User: A phenylalanine on one helix marks the site I am studying on shikimate 5-dehydrogenase I alpha, from Nitrososphaerota incertae sedis. The starting design is a 67-residue minibinder.

Target: MTKTYAVIGDPIDHSLSPALHNPAFAFLGLDCTYIAYRIPKGDLDDGIQDLKKIGIAGFNVTIPHKIDMMRLLDETDEECKMVGATNTVVNTGGHLKGYNTDVDGFLDPIRKRKIDCKGCDVLLIGAGGAARAVIVGFAKEKIRKITITNRTRMKRQKRW

Starting binder: MASVRIEDIGGKPVLYIDDEGSSLSKEQKEEAKEDAKLAEELGMRPLLVIRIDKDDFVFVAVRFPEE

In silico complex, binder last:
Amino acid sequence: MTKTYAVIGDPIDHSLSPALHNPAFAFLGLDCTYIAYRIPKGDLDDGIQDLKKIGIAGFNVTIPHKIDMMRLLDETDEECKMVGATNTVVNTGGHLKGYNTDVDGFLDPIRKRKIDCKGCDVLLIGAGGAARAVIVGFAKEKIRKITITNRTRMKRQKRW
Amino acid sequence: MASVRIEDIGGKPVLYIDDEGSSLSKEQKEEAKEDAKLAEELGMRPLLVIRIDKDDFVFVAVRFPEE
Repeated sequence: MTKTYAVIGDPIDHSLSPALHNPAFAFLGLDCTYIAYRIPKGDLDDGIQDLKKIGIAGFNVTIPHKIDMMRLLDETDEECKMVGATNTVVNTGGHLKGYNTDVDGFLDPIRKRKIDCKGCDVLLIGAGGAARAVIVGFAKEKIRKITITNRTRMKRQKRW
Repeated sequence: MASVRIEDIGGKPVLYIDDEGSSLSKEQKEEAKEDAKLAEELGMRPLLVIRIDKDDFVFVAVRFPEE
């Protein structure tokens, strides 16, 4: 039986995830397929029911659903809990377990380039799930201080 | 799967991380240049940009400990 995986979000038509995963499945001889599945904001509950009905094996979560998807999960890993958002869900017989790989996703390139942020002062401009992932990751790297702001607040400050 | 590359932001090489493999829009590149300018005014080195969706990105700069 073919196992189906997906990436969900809106917009989703330009996702590179199918182009990444499907050739790897074919190369490894795995009977798996990876699709892009559009779920507009407000439609998450119905969209997840649709995926469950087709027996989805797992899916990645993108905007706008990373935070709201948390309420539909049966189980979460530690990073998912710390960030308060999920980007990866595994379906085992209807049981949905969420993970968050965004923290490692940004830390790994820094570590690979031997950039040691221990004791650093950090400026973070931004918000949302990506900002949460960065905060969690830098806390793990034992930074000294982080200053968090967004562009709306900075624009007000610049007007003086 | 995240894509990682080096982008020039305000004349500085910055790690660019994007889930979708897309580039910053022209408007987002200008915003990032302003972020880099602010970071440099604060004595900080631009380090990375993370694009999580087509409308938003996170900018990060660091100051390493005194040696």

How do they meet?

Advisor: That phenylalanine, F106, lies against the binder's I17 and I50. Nearby, the binder's fourth strand pairs with the target strand running from D121 to I125. All structures and effects here come from computed predictions, not measurements.

User: What do the binder mutations M44F, K54P and R63K do?

Advisor: Loop residue M44 covers target D121 to L123, K54 has no steady partner, and R63 forms a salt bridge with target D121. Predicted affinity holds level, so the starting design remains the parent sequence. F44 covers the same stretch, P54 reaches target P11, and K63 keeps only its backbone hydrogen bond.

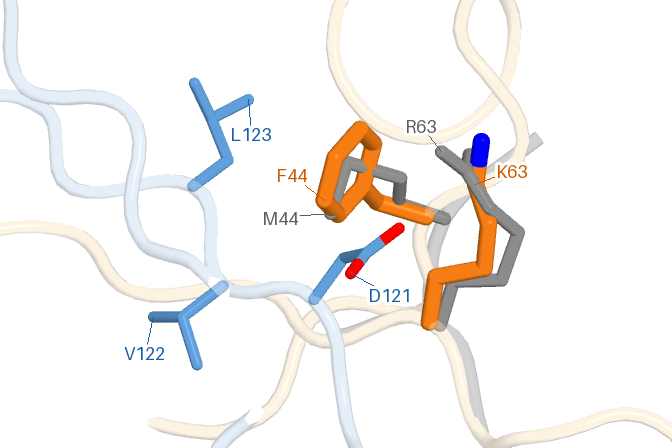
M44F and R63K beside target D121, V122 and L123, with old side chains gray, new ones orange and the target blue. Each close-up shows one of several predicted models, with close polar atoms joined by dashes; only those that persist from model to model count as bonds in the text.

User: What about E20N, R63K and P65G?

Advisor: E20 rests on target S15, R63 pairs with D121, and P65 lies over G119 and C120. The design ties in silico and is set aside. N20 and G65 only graze the target and the salt bridge goes, suggesting these contacts contribute little here.

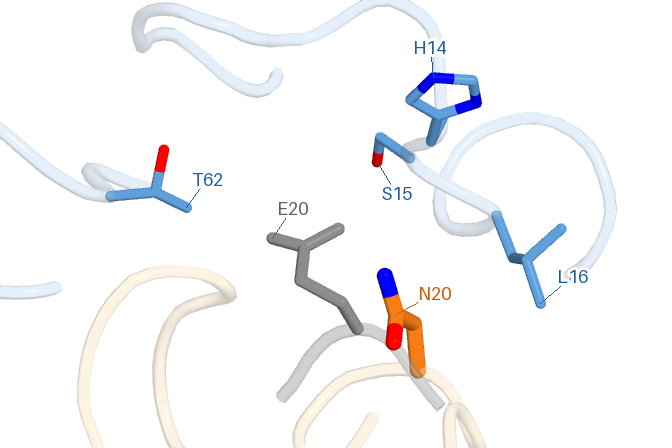
E20N near target H14, S15, L16 and T62.

User: And M44F with F57Y and P65A?

Advisor: M44 and P65 flank the target's paired strand, while F57 leans on its R151. The prediction is again about even, and nothing carries forward. Y57 adds a hydrogen bond to R151, but A65 loosens its contact, so small effects may cancel.

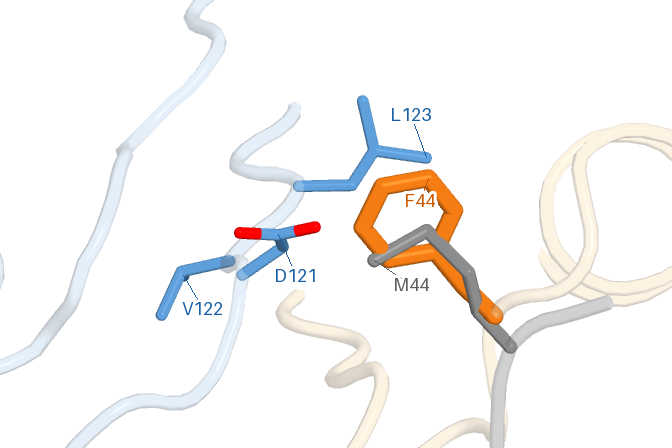
M44F against target D121, V122 and L123.

User: How do E20Q, L47F, I52T and R63K fare?

Advisor: The original residues touch target S15, I115, A130 and D121, respectively. Predicted affinity is essentially unchanged, as is the parent sequence. F47 spreads across target I110, I115, C117 and F138, perhaps offsetting lighter contacts at the other three positions and I17's separation from F106.

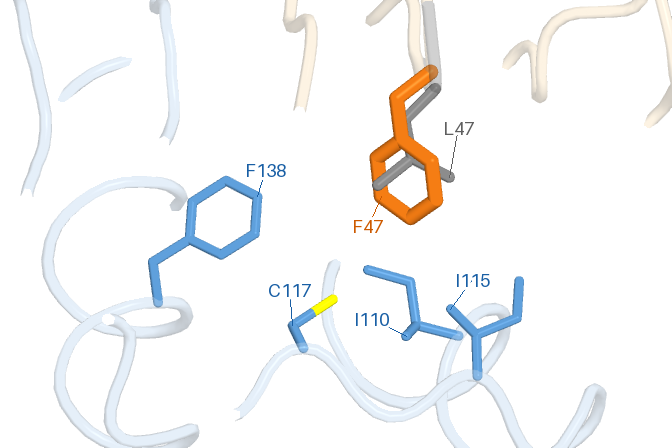
L47F among target I110, I115, C117 and F138.

User: What happens with A2L, M44F and A61G?

Advisor: A2 has no regular partner, M44 covers target D121 to L123, and A61 bonds to L123 through its backbone. Predicted affinity rises, and this becomes the parent sequence. L2 reaches target G105, G61 keeps the strand pairing, and binder E20 gains a hydrogen bond to S17. M44F appears in two level designs already, which points toward the other mutations without separating them.

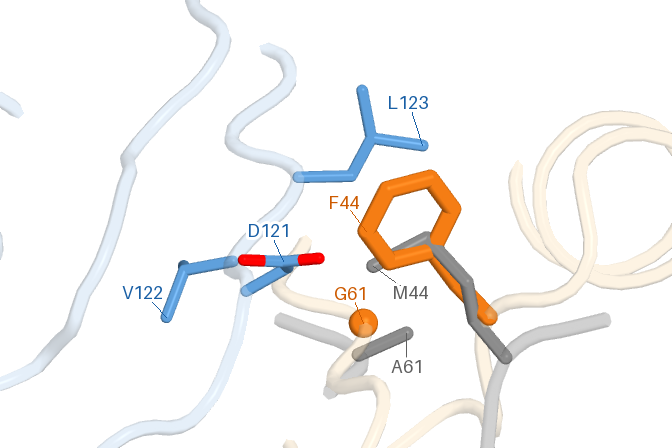
M44F and A61G along target D121, V122 and L123.

User: What follows from V4I, E20L and D53E?

Advisor: V4 touches target P109, E20 hydrogen-bonds to S15 and S17, and D53 to the backbone of G129 and A130. The design underperforms the parent sequence in silico. I4 keeps its contact, but leucine cannot make those bonds and the longer E53 shifts to target K66. Losing both polar anchors plausibly explains the decline.

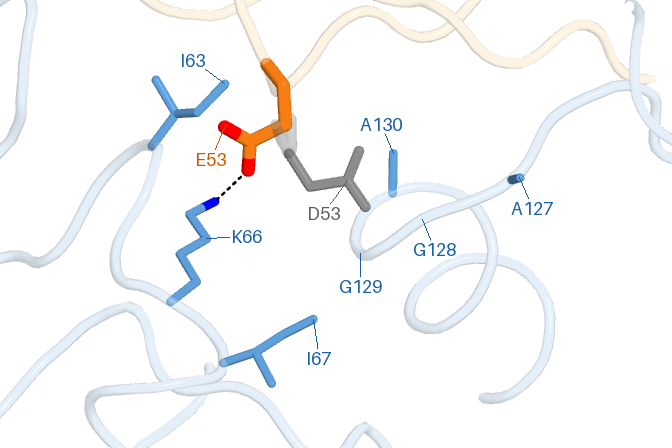
D53E near target K66 and the stretch from A127 to A130.

User: Consider E31K, L38M, L47F and G61Q.

Advisor: On the binder's helix, E31 forms a salt bridge with target K155 and L38 meets M154. L47 touches target I115, and G61 pairs with L123. This comes out far behind in the prediction, with no reliable placement of the binder. Charge repulsion at 31 or crowding at 61 could contribute, but neither can be confirmed.

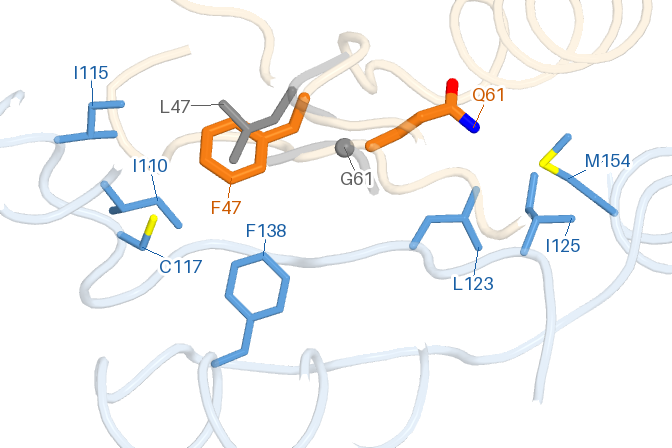
L47F and G61Q with target I110, I115, L123, I125 and F138.

User: What about I6E, D35L, I52L and K54P?

Advisor: I6 has no steady partner, D35 touches target I125 and pairs with R151, I52 meets D102 and A130, and K54 brushes I63. The design outperforms the parent sequence in silico and replaces it. E6 forms a salt bridge with target R113, L35 lies against I125 and R151, L52 keeps its neighbors, and P54 settles on I63 and P64. Charge pairing, nonpolar packing and a stiffer loop may all help, though none is isolated.

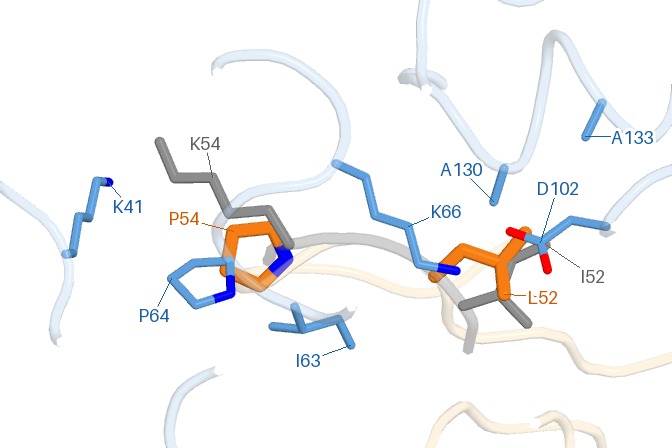
I52L and K54P near target I63, P64, D102 and A130.

User: And I17V, L47Y and L48V?

Advisor: I17 and L48 both contact target F106, while L47 touches I115. Predicted affinity falls sharply. Y47 gains a hydrogen bond to the I115 backbone, but neither valine reaches F106. Shortening two side chains around that ring is a likely cost.

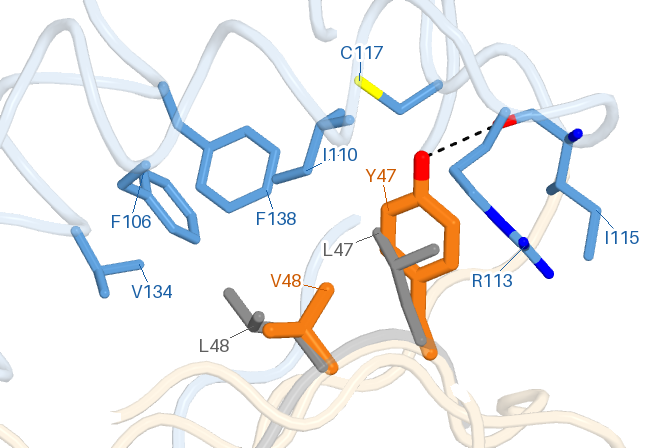
L47Y and L48V near target F106, I110 and I115.

User: How do L2I, E6P and A39L compare?

Advisor: L2 touches target D102 and G105, E6 pairs with R113, and A39 skims L123 and M154. The design comes out well behind in the prediction. L39 gains packing against target L123 and I125, but I2 loses D102 and P6 loses the salt bridge. Proline also lacks the backbone NH used in sheet bonding, so it may disturb the first strand.

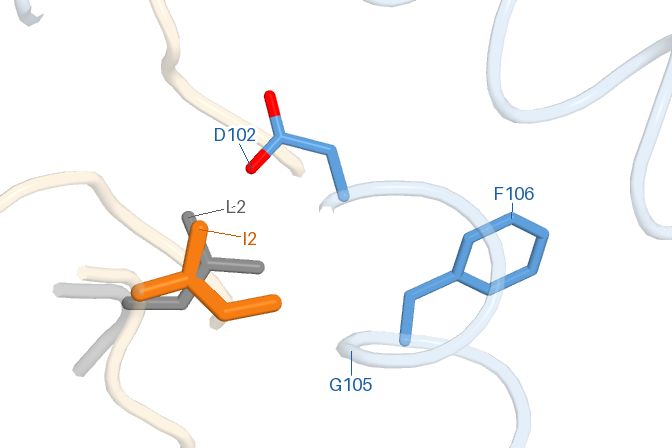
L2I beside target D102, G105 and F106.

User: What if A39L comes with E41T and F57L?

Advisor: A39 lightly contacts target L123 and M154, E41 grazes K158, and F57 rests on R151. Predicted affinity falls steeply. L39 again reaches L123 and I125, T41 has no partner, and L57 leaves R151. Losing an aromatic face against arginine may matter, although A39L is shared with the previous design and could itself cause crowding.

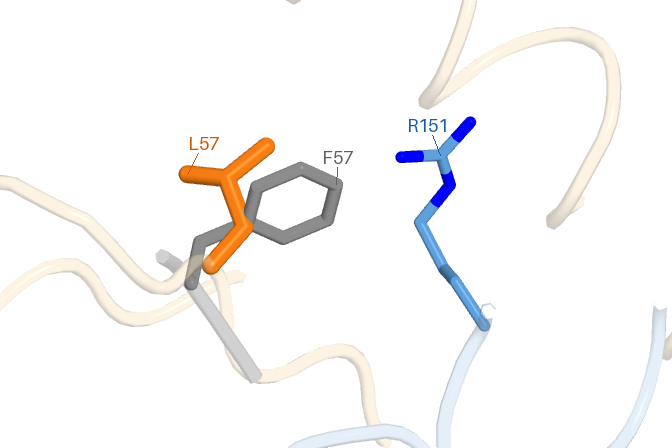
F57L beside target R151.

User: What do I50L, R51E and P54K change?

Advisor: I50 contacts target F106, R51 lies along I63, and P54 covers I63 and P64. This underperforms in silico. L50 retains F106 and adds A130, whereas E51 loses contact and K54 only brushes I63. Thinner coverage of that target loop is a reasonable explanation.

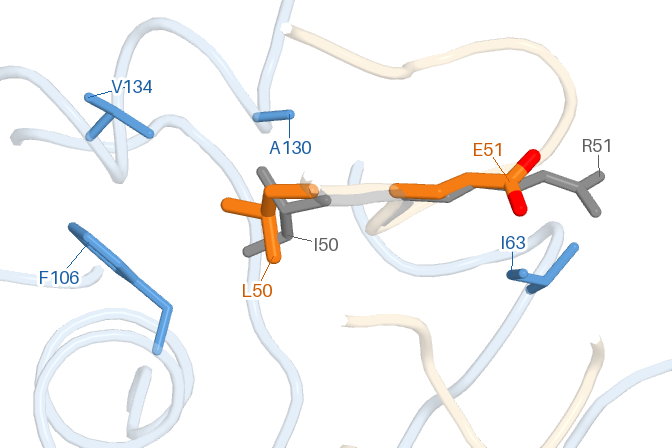
I50L and R51E near target I63, F106, A130 and V134.

User: And L47K, R51I, D53M and F59L?

Advisor: These positions meet target I115, I63, the G129 and A130 backbone, and I125, respectively. The design falls far behind in the prediction and has no dependable bound structure. Chemically, K47 brings charge to a nonpolar patch and M53 gives up aspartate's hydrogen bonding, but the cause remains uncertain.

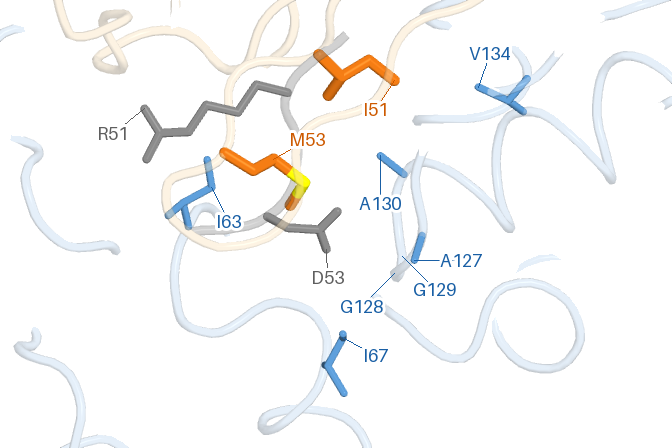
D53M and R51I, overlaid on the parent sequence's pose, near target I63, G129 and A130.

User: Where do I17L, E34R, P54I and G61N lead?

Advisor: I17 touches target F106, E34 grazes K155, P54 covers I63 and P64, and G61 pairs with L123. Predicted affinity drops markedly. L17 keeps F106 and N61 adds a hydrogen bond to the L123 backbone, while R34 has no partner and I54 makes only glancing contact. The looser loop or added bulk at 61 may be responsible.

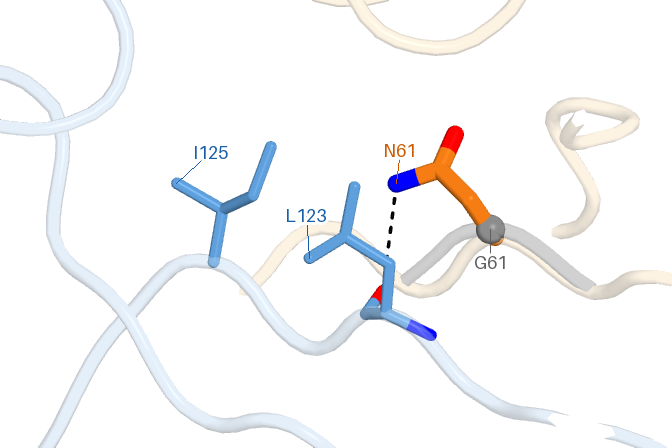
G61N beside target L123 and I125.

User: What about D19P, L35D, G61A and E67Q?

Advisor: D19 forms a salt bridge with target K66, L35 meets I125 and R151, G61 pairs with L123, and E67 is free. The design underperforms heavily in silico. D35 regains its R151 salt bridge, A61 keeps the pairing and Q67 stays free, but P19 loses the target. Proline in this strand is a suspect, alongside reverting two mutations from improved designs.

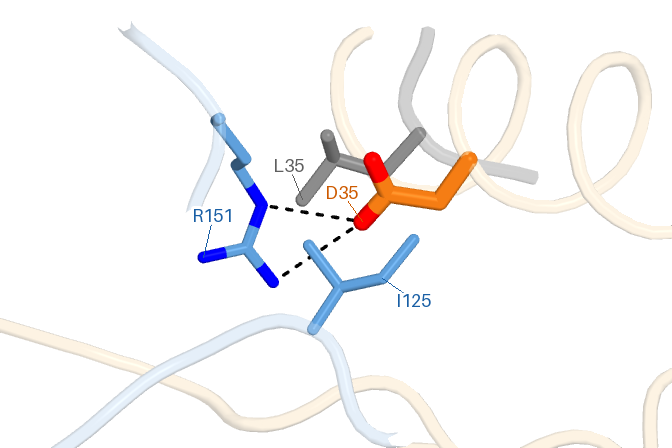
L35D beside target I125 and R151.

User: How do M1D, V58Y and R63H fare?

Advisor: M1 touches target L20, V58 nestles among L124, G126, A130 and A131, and R63 pairs with D121. Predicted affinity falls a long way. Y58 adds hydrogen bonds to the target's G128 and A131 backbone, yet binder I50 loses F106, suggesting the larger ring displaces its neighbors. D1 also slips from L20, and H63 lacks the salt bridge.

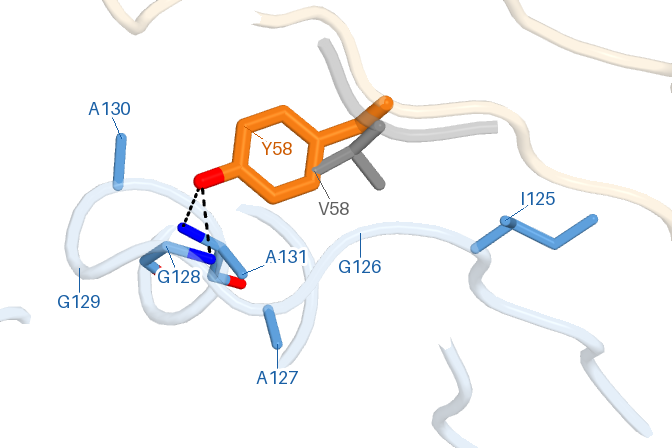
V58Y against the target stretch from I125 to A131.

User: And L15I, L42D and R51M?

Advisor: L15 spans target P109, I110 and R113, L42 meets M154, and R51 lies along I63. This comes out behind in the prediction. I15 keeps all three partners, while D42 and M51 barely reach theirs. Aspartate probably suits the nonpolar M154 poorly.

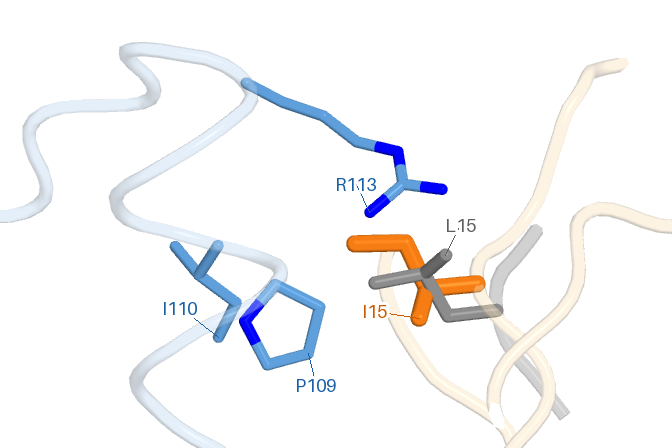
L15I against target P109, I110 and R113.

User: What happens with D19Y, E41Q and V62A?

Advisor: D19 contacts target T62 and K66, E41 grazes K158, and V62 skims C117, D121 and V122. Predicted affinity falls substantially. Y19 and Q41 have no steady partners, A62 only brushes D121, and binder E6 loses R113. Both replacements of D19 remove the K66 salt bridge in designs that fare poorly, suggesting it matters, though neither comes alone.

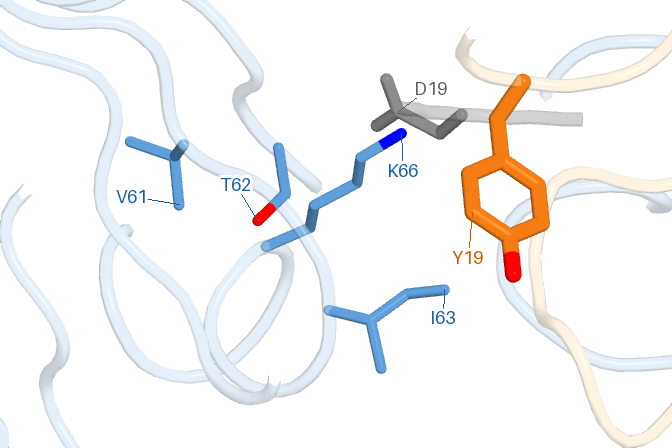
D19Y near target V61, T62, I63 and K66.

User: Which design ranks highest overall, and what does this target want?

Advisor: The best carries A2L, M44F and A61G together with I6E, D35L, I52L and K54P. Its predicted affinity is far above the start's, and its modelled interface is confident.

Final binder: MLSVREEDIGGKPVLYIDDEGSSLSKEQKEEAKELAKLAEELGFRPLLVIRLDPDDFVFVGVRFPEE

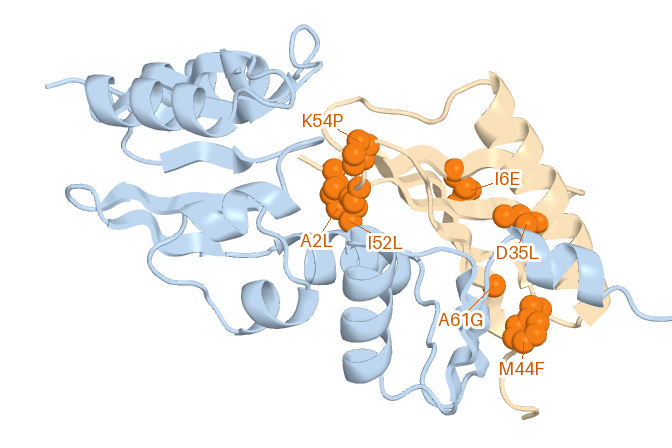
The final complex, with the target pale blue, the binder pale orange and side chains that differ from the start as orange spheres.

The predictions favor a strand paired with target D121 to I125, with compact V58, aromatic F59 and glycine at 61. Beside it, binder I17, L48 and I50 surround target F106, while L2, V4 and L15 cover the same helix. Binder L35, L38 and L42 supply nonpolar contact around I125 and M154, F57 rests on R151, and R51 and P54 cover I63.

The favored polar anchors are acidic: binder E6 to target R113, D19 to K66, E20 to S15 and S17, and D53 to the G129 and A130 backbone. Since mutations always come in groups, each preference is an inference. The predictions argue against proline at 6 or 19, shorter side chains around F106, extra bulk at 39, 58 or 61, and charge facing I115 or M154.